The starting design was a 93-residue minibinder that laid its first helix and the loop before it across a largely helical target, an Hpt domain-containing protein from unclassified Lachnospiraceae. All structures and binding effects described here came from computation, not experiment.

Target: MTLREFYDKNGSLDSMMATIPSEAAILRLLGMLTKDETLEELKNAVEANDAPLAFRAAHTLKGTLMNLQITGVQKKASDVTEALRNASSVDEAAMLLPILEEDYHDMMEDLKELLASSAS

Starting binder: MPLDPDDTPEEKRAYVRANFPLLLEQAYLIGKWPLGRSDDEAAGAPFSPAERRRRLRGFRRFAREFLRDYREYLSPDDLRRLKRVFRRLAAAN

The two are predicted to dock like this:
Amino acid sequence: MTLREFYDKNGSLDSMMATIPSEAAILRLLGMLTKDETLEELKNAVEANDAPLAFRAAHTLKGTLMNLQITGVQKKASDVTEALRNASSVDEAAMLLPILEEDYHDMMEDLKELLASSAS
Amino acid sequence: MPLDPDDTPEEKRAYVRANFPLLLEQAYLIGKWPLGRSDDEAAGAPFSPAERRRRLRGFRRFAREFLRDYREYLSPDDLRRLKRVFRRLAAAN
Repeated sequence: MTLREFYDKNGSLDSMMATIPSEAAILRLLGMLTKDETLEELKNAVEANDAPLAFRAAHTLKGTLMNLQITGVQKKASDVTEALRNASSVDEAAMLLPILEEDYHDMMEDLKELLASSAS
Repeated sequence: MPLDPDDTPEEKRAYVRANFPLLLEQAYLIGKWPLGRSDDEAAGAPFSPAERRRRLRGFRRFAREFLRDYREYLSPDDLRRLKRVFRRLAAAN
């Protein structure tokens, strides 16, 4: 999988290149995402019924994906963030979370394939 | 990497502090770009003094703008780390 192919499925390479016009640099930043634990923090906060903590995790995840121009998953993270903004319960977010998790997982599998191909 | 204009100042602060490692790496990678040769340029003689000055001006403009945009939201420790990265980039070039 090439960097172009990854972004054709998951976001916008042109937008990312407009900020960082180096494929090597973009690959390095994408590598940092594989170590990111924010989705797990979101899942744990929802399981604990902690809406304020869940909001912080969802908002952070949305921001990270926006920063990396992974716009497909970022849209789902934004939906969860808005469901948690000033929320008294996690109930709506818990209904949206499986959709975000599936899209994030699919993106992460693509990313791992991309990084394995680039290391070769 | 603009901050979300729809975020409140507290939301911007929370985002910046939670994402500081990513933001720091971006500052480094974007900041070093005007200072270095591209991978396609052959290794060769050092940049002329005039070319060196042009590249440092571009870097210093980027560093100033990055600090202007993010300073309000950074913790004191993270601000020190960011400034250290910019100083090291300038000193190495």

The binder's opening loop lay against target Thr19, Lys62 and Met66. Its helix ran from a polar patch around target His59 and Arg85, past Gly63 and Thr64, to a more hydrophobic surface around target Leu29, Ile20 and Pro21. Each trial made swaps in the working design, the best binder so far, and was compared with it.

## Trial 1: Asp7Tyr + Pro21Leu

Binder Asp7 hydrogen-bonded to target His59, while binder Pro21 only grazed target Met32. The pair was predicted to be severely damaging. No reliable pose emerged, so a lost hydrogen bond was only one possible cause.

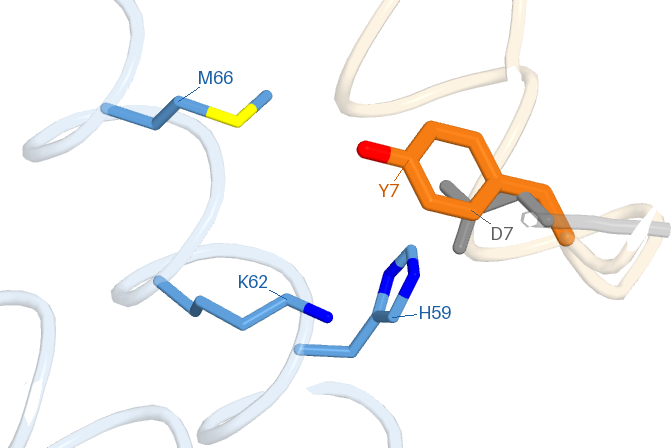
Asp7Tyr, overlaid on the earlier pose, is shown near target His59, Lys62 and Met66, with the old side chain gray, the new orange and target residues blue. Throughout, dashed lines are the polar contacts of just the one model drawn; the description keeps to bonds found in a majority of the models.

## Trial 2: Glu11Gln + Glu25Ala

These binder glutamates formed salt bridges, Glu11 with target Arg85 and Glu25 with target Arg28. Replacing both was predicted to be highly damaging. The binder's placement became uncertain, plausibly because neither neutral replacement could balance an arginine's charge.

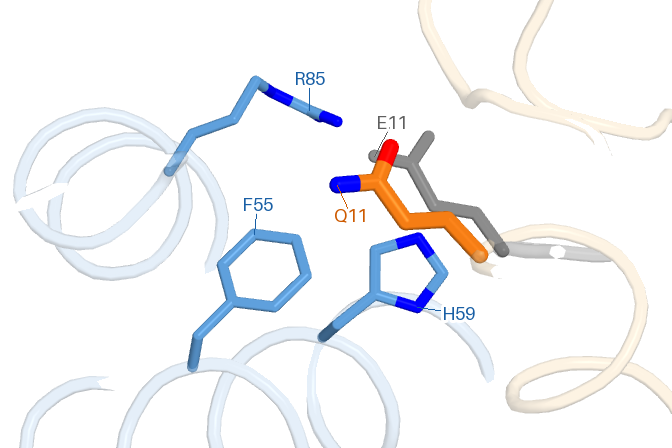
Glu11Gln is shown with target Phe55, His59 and Arg85.

## Trial 3: Asn19Ser + Leu23Arg

Binder Asn19 hydrogen-bonded to target Thr64, and binder Leu23 brushed target Asn67. The prediction was severely damaging, with no dependable pose. Serine may have been too short, or arginine awkward to accommodate.

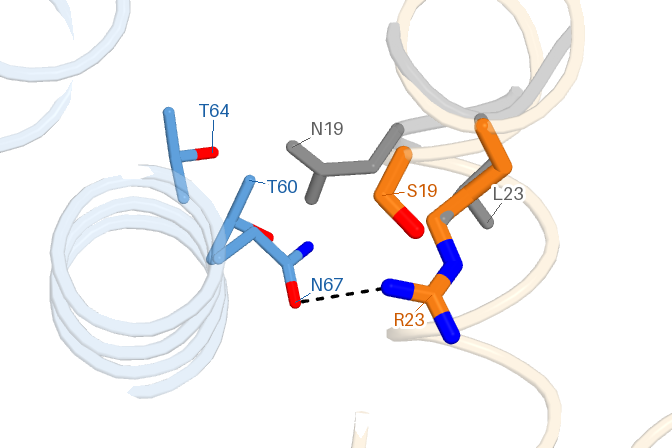
Asn19Ser + Leu23Arg is shown with target Thr60, Thr64 and Asn67.

## Trial 4: Met1Arg + Glu25Ser

Binder Met1 rested against target Met16, Thr19, Ile20 and Asn67. Binder Glu25, besides its salt bridge, lay against target Leu29 and Met32. These swaps were predicted to be very damaging. The complex could not be modelled confidently, though serine would have given up both charge and packing.

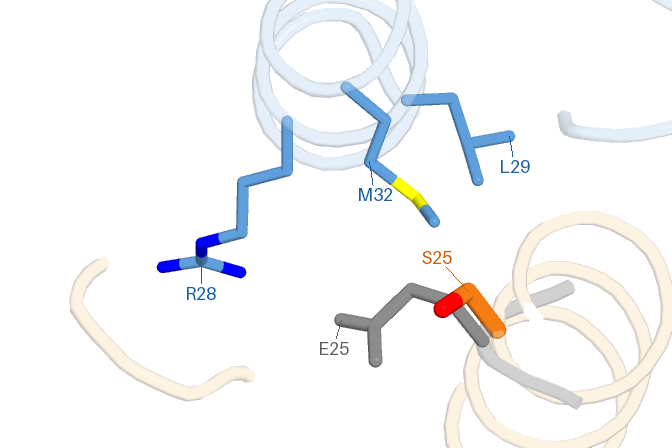
Glu25Ser appears beside target Arg28, Leu29 and Met32.

## Trial 5: Glu11Trp + Tyr15Ser

Binder Glu11 paired with target Arg85, and binder Tyr15 lay on target Gly63, hydrogen-bonding to its backbone. The combination was predicted to be damaging. Tryptophan settled against target Phe55, Arg56 and His59, and binder Asp7 took over the salt bridge, but serine hardly reached the target. Glycine leaves its backbone exposed to a large ring, so losing tyrosine probably cost a close fit.

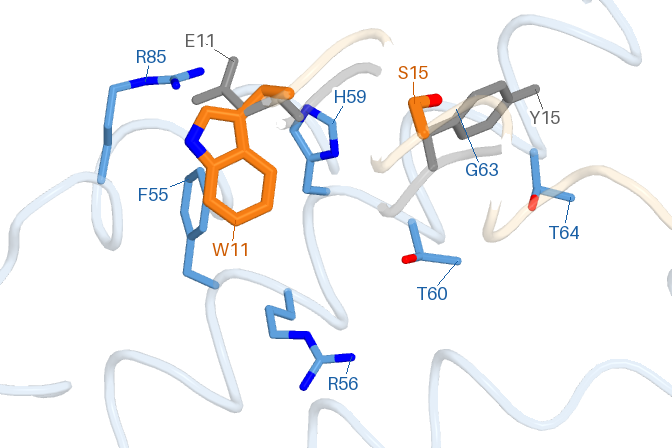
Edits Glu11Trp + Tyr15Ser are drawn with target residues including Phe55, His59, Gly63 and Arg85.

## Trial 6: Asp7Tyr + Leu22Glu

Binder Asp7 engaged target His59, and binder Leu22 sat against target Leu29 and Asn67. The result was predicted to be severely damaging, and no trustworthy pose was found. A carboxylate would suit a leucine neighbor poorly, but Asp7Tyr, shared with trial 1, was equally suspect.

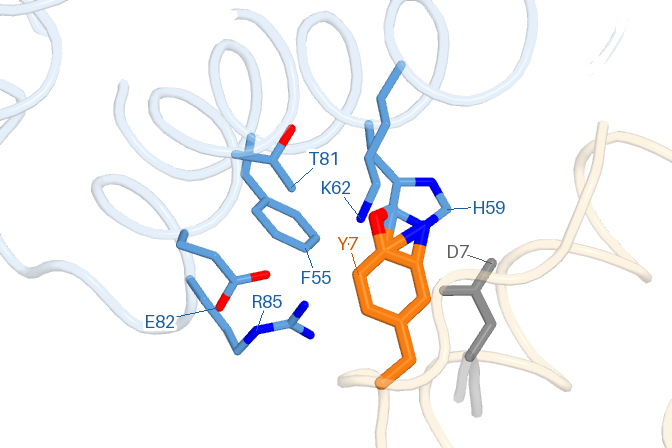
Asp7Tyr is shown near target Phe55, His59, Lys62 and Arg85.

## Trial 7: Pro2Gly + Ala14Asp

Neither binder residue had a steady target contact. The swaps were predicted to be advantageous, and both entered the working design. Asp14 formed a salt bridge with target Arg56, Gly2 skimmed target Met66 and Asn67, and binder Glu11 gained packing on target Phe55. The added charge pair, a more flexible loop, or both may have helped.

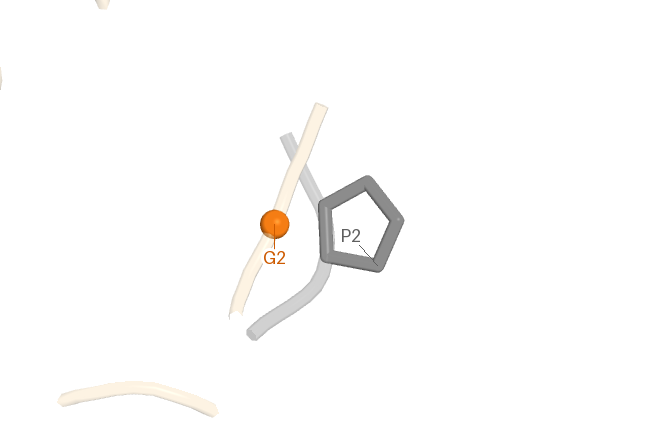
Pro2Gly is shown with no target residue close enough to draw.

## Trial 8: Gln26Leu + Tyr28Phe

Binder Gln26 touched target Leu29 and hydrogen-bonded to target Asn67, while binder Tyr28 grazed target Arg28. Removing their polar groups was predicted to be damaging. Leucine kept both neighbors without the hydrogen bond, and phenylalanine made no steady contact. Packing grew elsewhere, so the contacts did not clearly explain the decline.

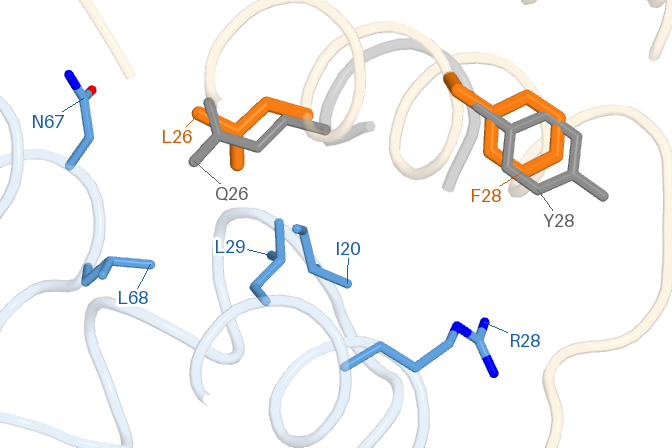
Gln26Leu + Tyr28Phe is drawn with target Ile20, Arg28, Leu29 and Asn67.

## Trial 9: Glu25Lys + Gln26Ala

Binder Glu25 paired with target Arg28, and binder Gln26 hydrogen-bonded to target Asn67. Together the swaps were predicted to be damaging. Both new residues still touched target Leu29, but those polar links vanished. Lysine near arginine probably turned attraction into repulsion.

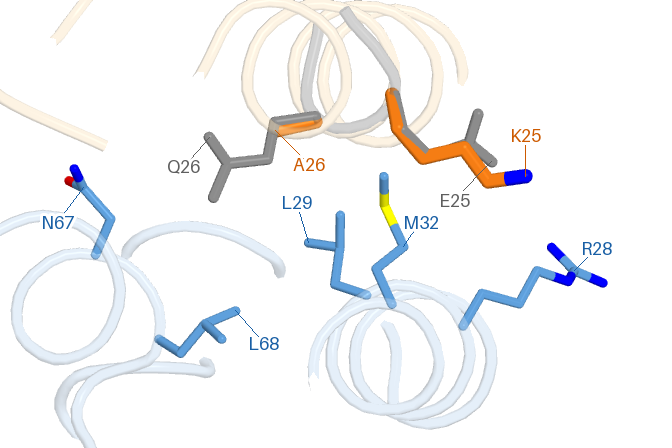
Glu25Lys + Gln26Ala is shown with target Arg28, Leu29, Met32 and Asn67.

## Trial 10: Asn19Lys + Gln26Ala

Binder Asn19 and Gln26 hydrogen-bonded to target Thr64 and Asn67, respectively. This pairing was predicted to be advantageous and was carried forward. Lysine reached across target Thr60 to form a salt bridge with target Asp36, the likeliest source of the gain. Ala26 stayed on target Leu29, while the backbone of binder Gly2 bonded to target Asn67. Alanine's presence here pointed to Glu25Lys as the liability in trial 9.

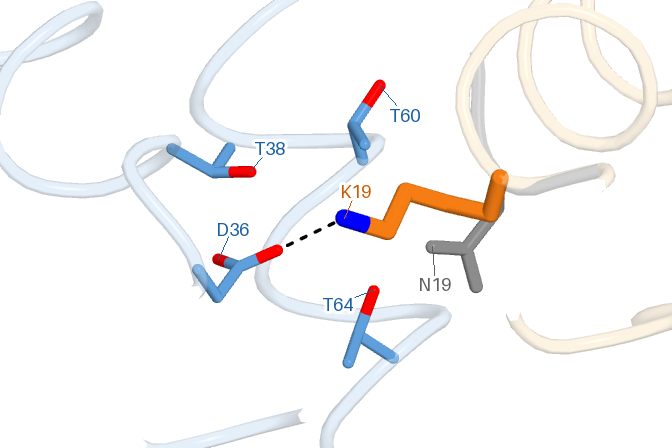
Asn19Lys appears with target Asp36, Thr38, Thr60 and Thr64.

## Trial 11: Met1Phe + Pro34Trp

Binder Met1 touched target Asn67 and made a backbone hydrogen bond to target Thr19; binder Pro34 had no steady contact. The prediction was advantageous, and the working design took both swaps. Phenylalanine kept those contacts and added target Ile20, a natural hydrophobic partner, while binder Lys19 also settled on target Thr64. Trp34 stayed clear of the target, though an indirect contribution remained possible.

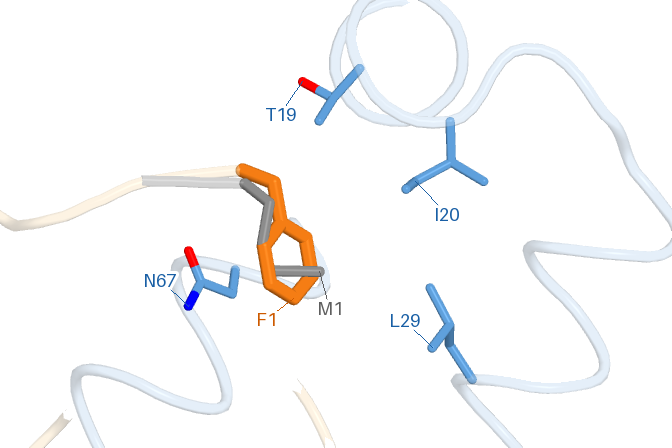
Met1Phe is shown with target Thr19, Ile20, Leu29 and Asn67.

## Trial 12: Phe1Gln + Ile30Glu

Binder Phe1 lay against target Ile20 and Asn67, and binder Ile30 also touched target Ile20. The polar replacements were predicted to be tolerated, with essentially no change, and were not kept. Gln1 rested on target Thr19, and Glu30 still reached target Ile20. This edge apparently did not require hydrophobic residues, which cautioned against crediting phenylalanine alone in trial 11.

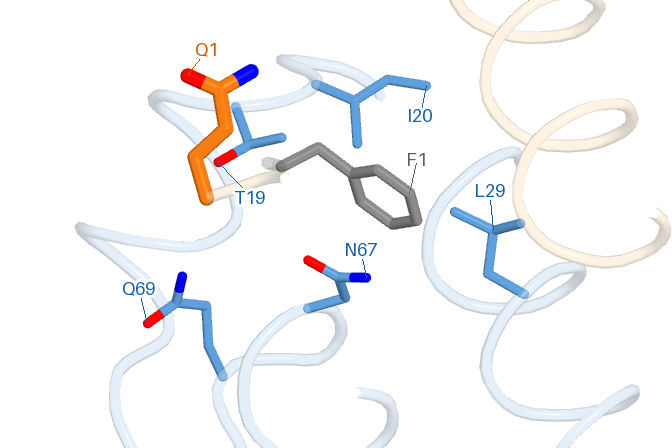
Phe1Gln is drawn with target Thr19, Ile20, Asn67 and Gln69.

## Trial 13: Leu23Ala + Asp39Asn

Binder Leu23 brushed target Asn67, and binder Asp39 had no steady contact. These swaps were predicted to be tolerated but brought no gain, so the working design stood. Neither new residue engaged the target. Binder Lys19 gained a hydrogen bond to target Thr38, perhaps offsetting polar links lost by binder Phe1, Asp4 and Tyr15.

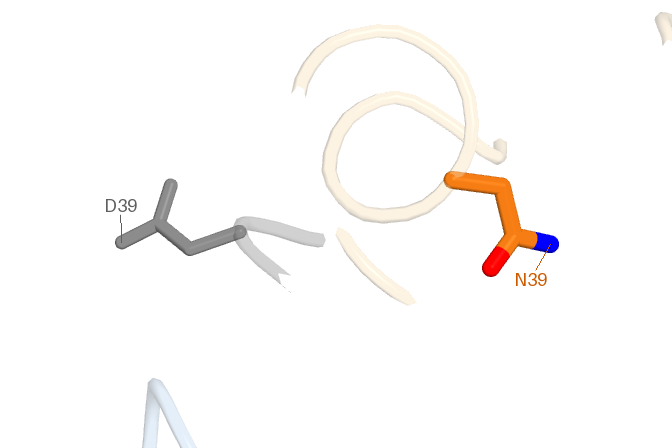
Asp39Asn is shown with the old binder overlaid on the new pose and no target residue near enough to draw.

## Trial 14: Trp33Leu + Asp40His

Binder Trp33 rested on target Pro21, while binder Asp40 lacked a steady partner. Predicted binding hardly moved, making the pair tolerated, though not adopted. Leucine covered target Pro21 and Ser22, and histidine stayed out of contact. A smaller hydrophobic group seemed sufficient here.

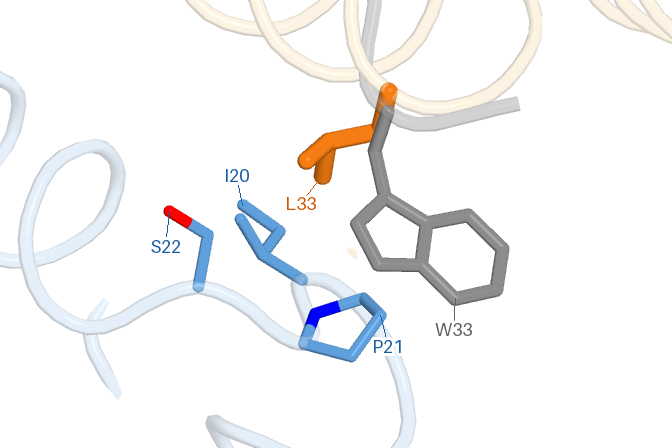
Trp33Leu appears beside target Ile20, Pro21 and Ser22.

## Trial 15: Ala26Phe + Asp40Gln

Binder Ala26 touched target Leu29, and binder Asp40 had no lasting contact. The variant was predicted to be tolerated, about level with the working design, and was set aside. Phenylalanine additionally reached target Met16, Thr19, Asn67 and Leu68, but binder Phe1, Asp4 and Leu22 lost contacts. Filling this space may simply have displaced other interactions.

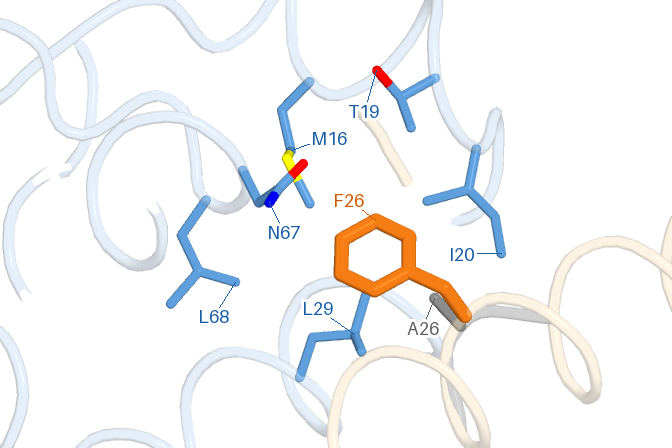
Ala26Phe is shown with target Met16, Thr19, Leu29, Asn67 and Leu68.

## Trial 16: Lys19Asn + Leu29Tyr

Binder Lys19 paired with target Asp36, and binder Leu29 nestled against target Ala25, Arg28 and Leu29. Changing both was predicted to be severely damaging. Asparagine bonded to target Thr64 but lost the salt bridge. Tyrosine hydrogen-bonded to target Arg28 but left target Leu29, and binder Tyr15 lost contacts too. The new hydrogen bonds apparently could not repay the lost charge pairing and packing.

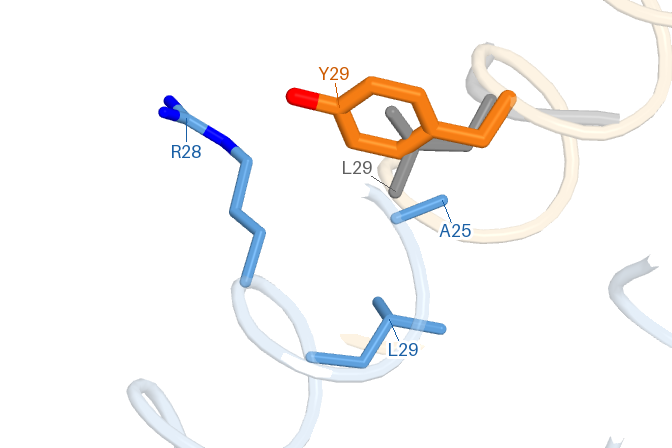
Leu29Tyr is drawn with target Ala25, Arg28 and Leu29.

## Trial 17: Glu11Asp + Leu22Val

Binder Glu11 contacted target Phe55 and Arg85, and binder Leu22 lay on target Leu29. Shortening both was predicted to be highly damaging. Aspartate preserved glutamate's contacts, whereas valine shifted to target Met32, and binder Tyr15 lost its hydrogen bond to the backbone of target Thr64. Valine, which fits helices less well than leucine, was the likelier cause, although the swaps were not separated.

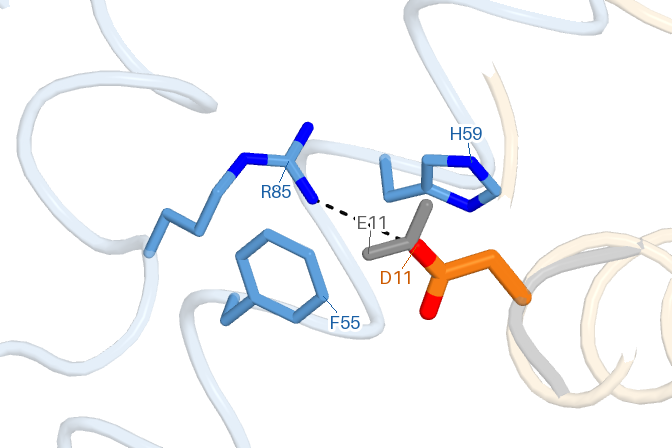
Glu11Asp is shown with target Phe55, His59 and Arg85.

## Trial 18: Lys19Asn + Glu25Asn

Binder Lys19 and Glu25 formed salt bridges with target Asp36 and Arg28, respectively. The double swap was predicted to be damaging. Asn19 bonded to target Thr64, and Asn25 touched only target Met32. Short, neutral side chains probably lacked the necessary reach and charge. The milder decline than in trial 16 suggested that Leu29Tyr had carried its own cost.

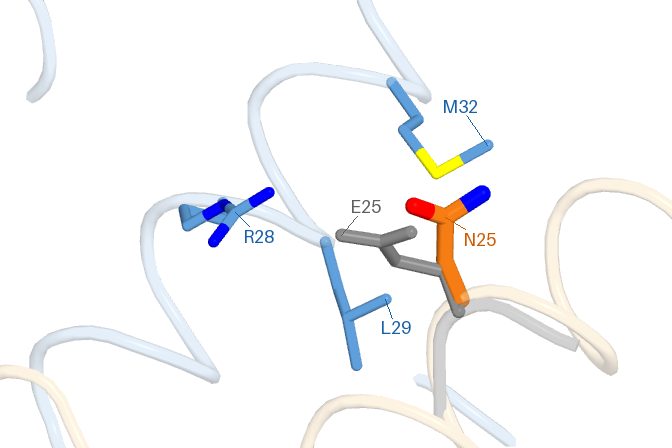
Glu25Asn appears with target Arg28, Leu29 and Met32.

## Trial 19: Glu11Ile + Pro21Val

Binder Glu11 lay on target Phe55 and paired with target Arg85, while binder Pro21 grazed target Met32. The outcome was predicted to be severely damaging, with no reliable pose. Isoleucine could not form the salt bridge, but replacing proline might also have reshaped the helix.

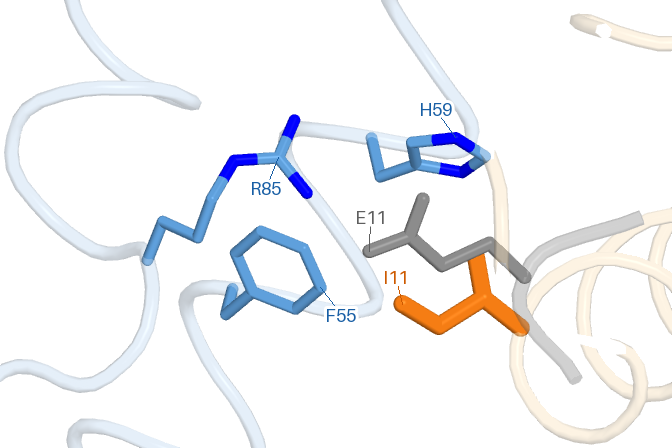
Glu11Ile is drawn with target Phe55, His59 and Arg85.

## What the target favored

The best design came from trial 11 and carried Met1Phe + Pro2Gly + Ala14Asp + Asn19Lys + Gln26Ala + Pro34Trp. It was predicted to bind far better than the start, with a confidently modelled interface, although the link from binder Asp14 to target Arg56 was no longer evident.

Final binder: FGLDPDDTPEEKRDYVRAKFPLLLEAAYLIGKWWLGRSDDEAAGAPFSPAERRRRLRGFRRFAREFLRDYREYLSPDDLRRLKRVFRRLAAAN

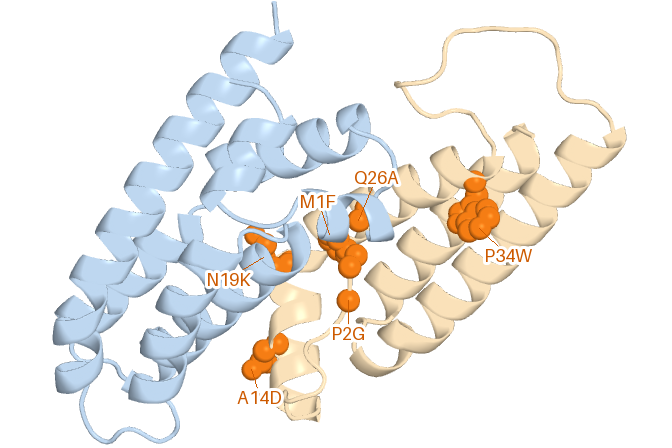
The final complex shows the target in pale blue, the binder in pale orange and side chains changed from the start as orange spheres.

The predictions favored long, complementary charges on the binder: Glu11 for target Arg85, Lys19 for target Asp36 and Glu25 for target Arg28. Between them, binder Tyr15 covered target Gly63 and Thr64, and binder leucines 22 and 29 packed against target Leu29. In the loop, binder Asp4 and Asp7 met target Lys62 and His59. Binder positions 1, 23, 26, 30 and 33 were more forgiving, and alanine sufficed at 26.

Because swaps came in pairs, individual assignments remained inferences. The predictions argued against removing those long charges, shrinking binder Tyr15, disturbing the two leucines, or replacing binder Asp7 or Pro21.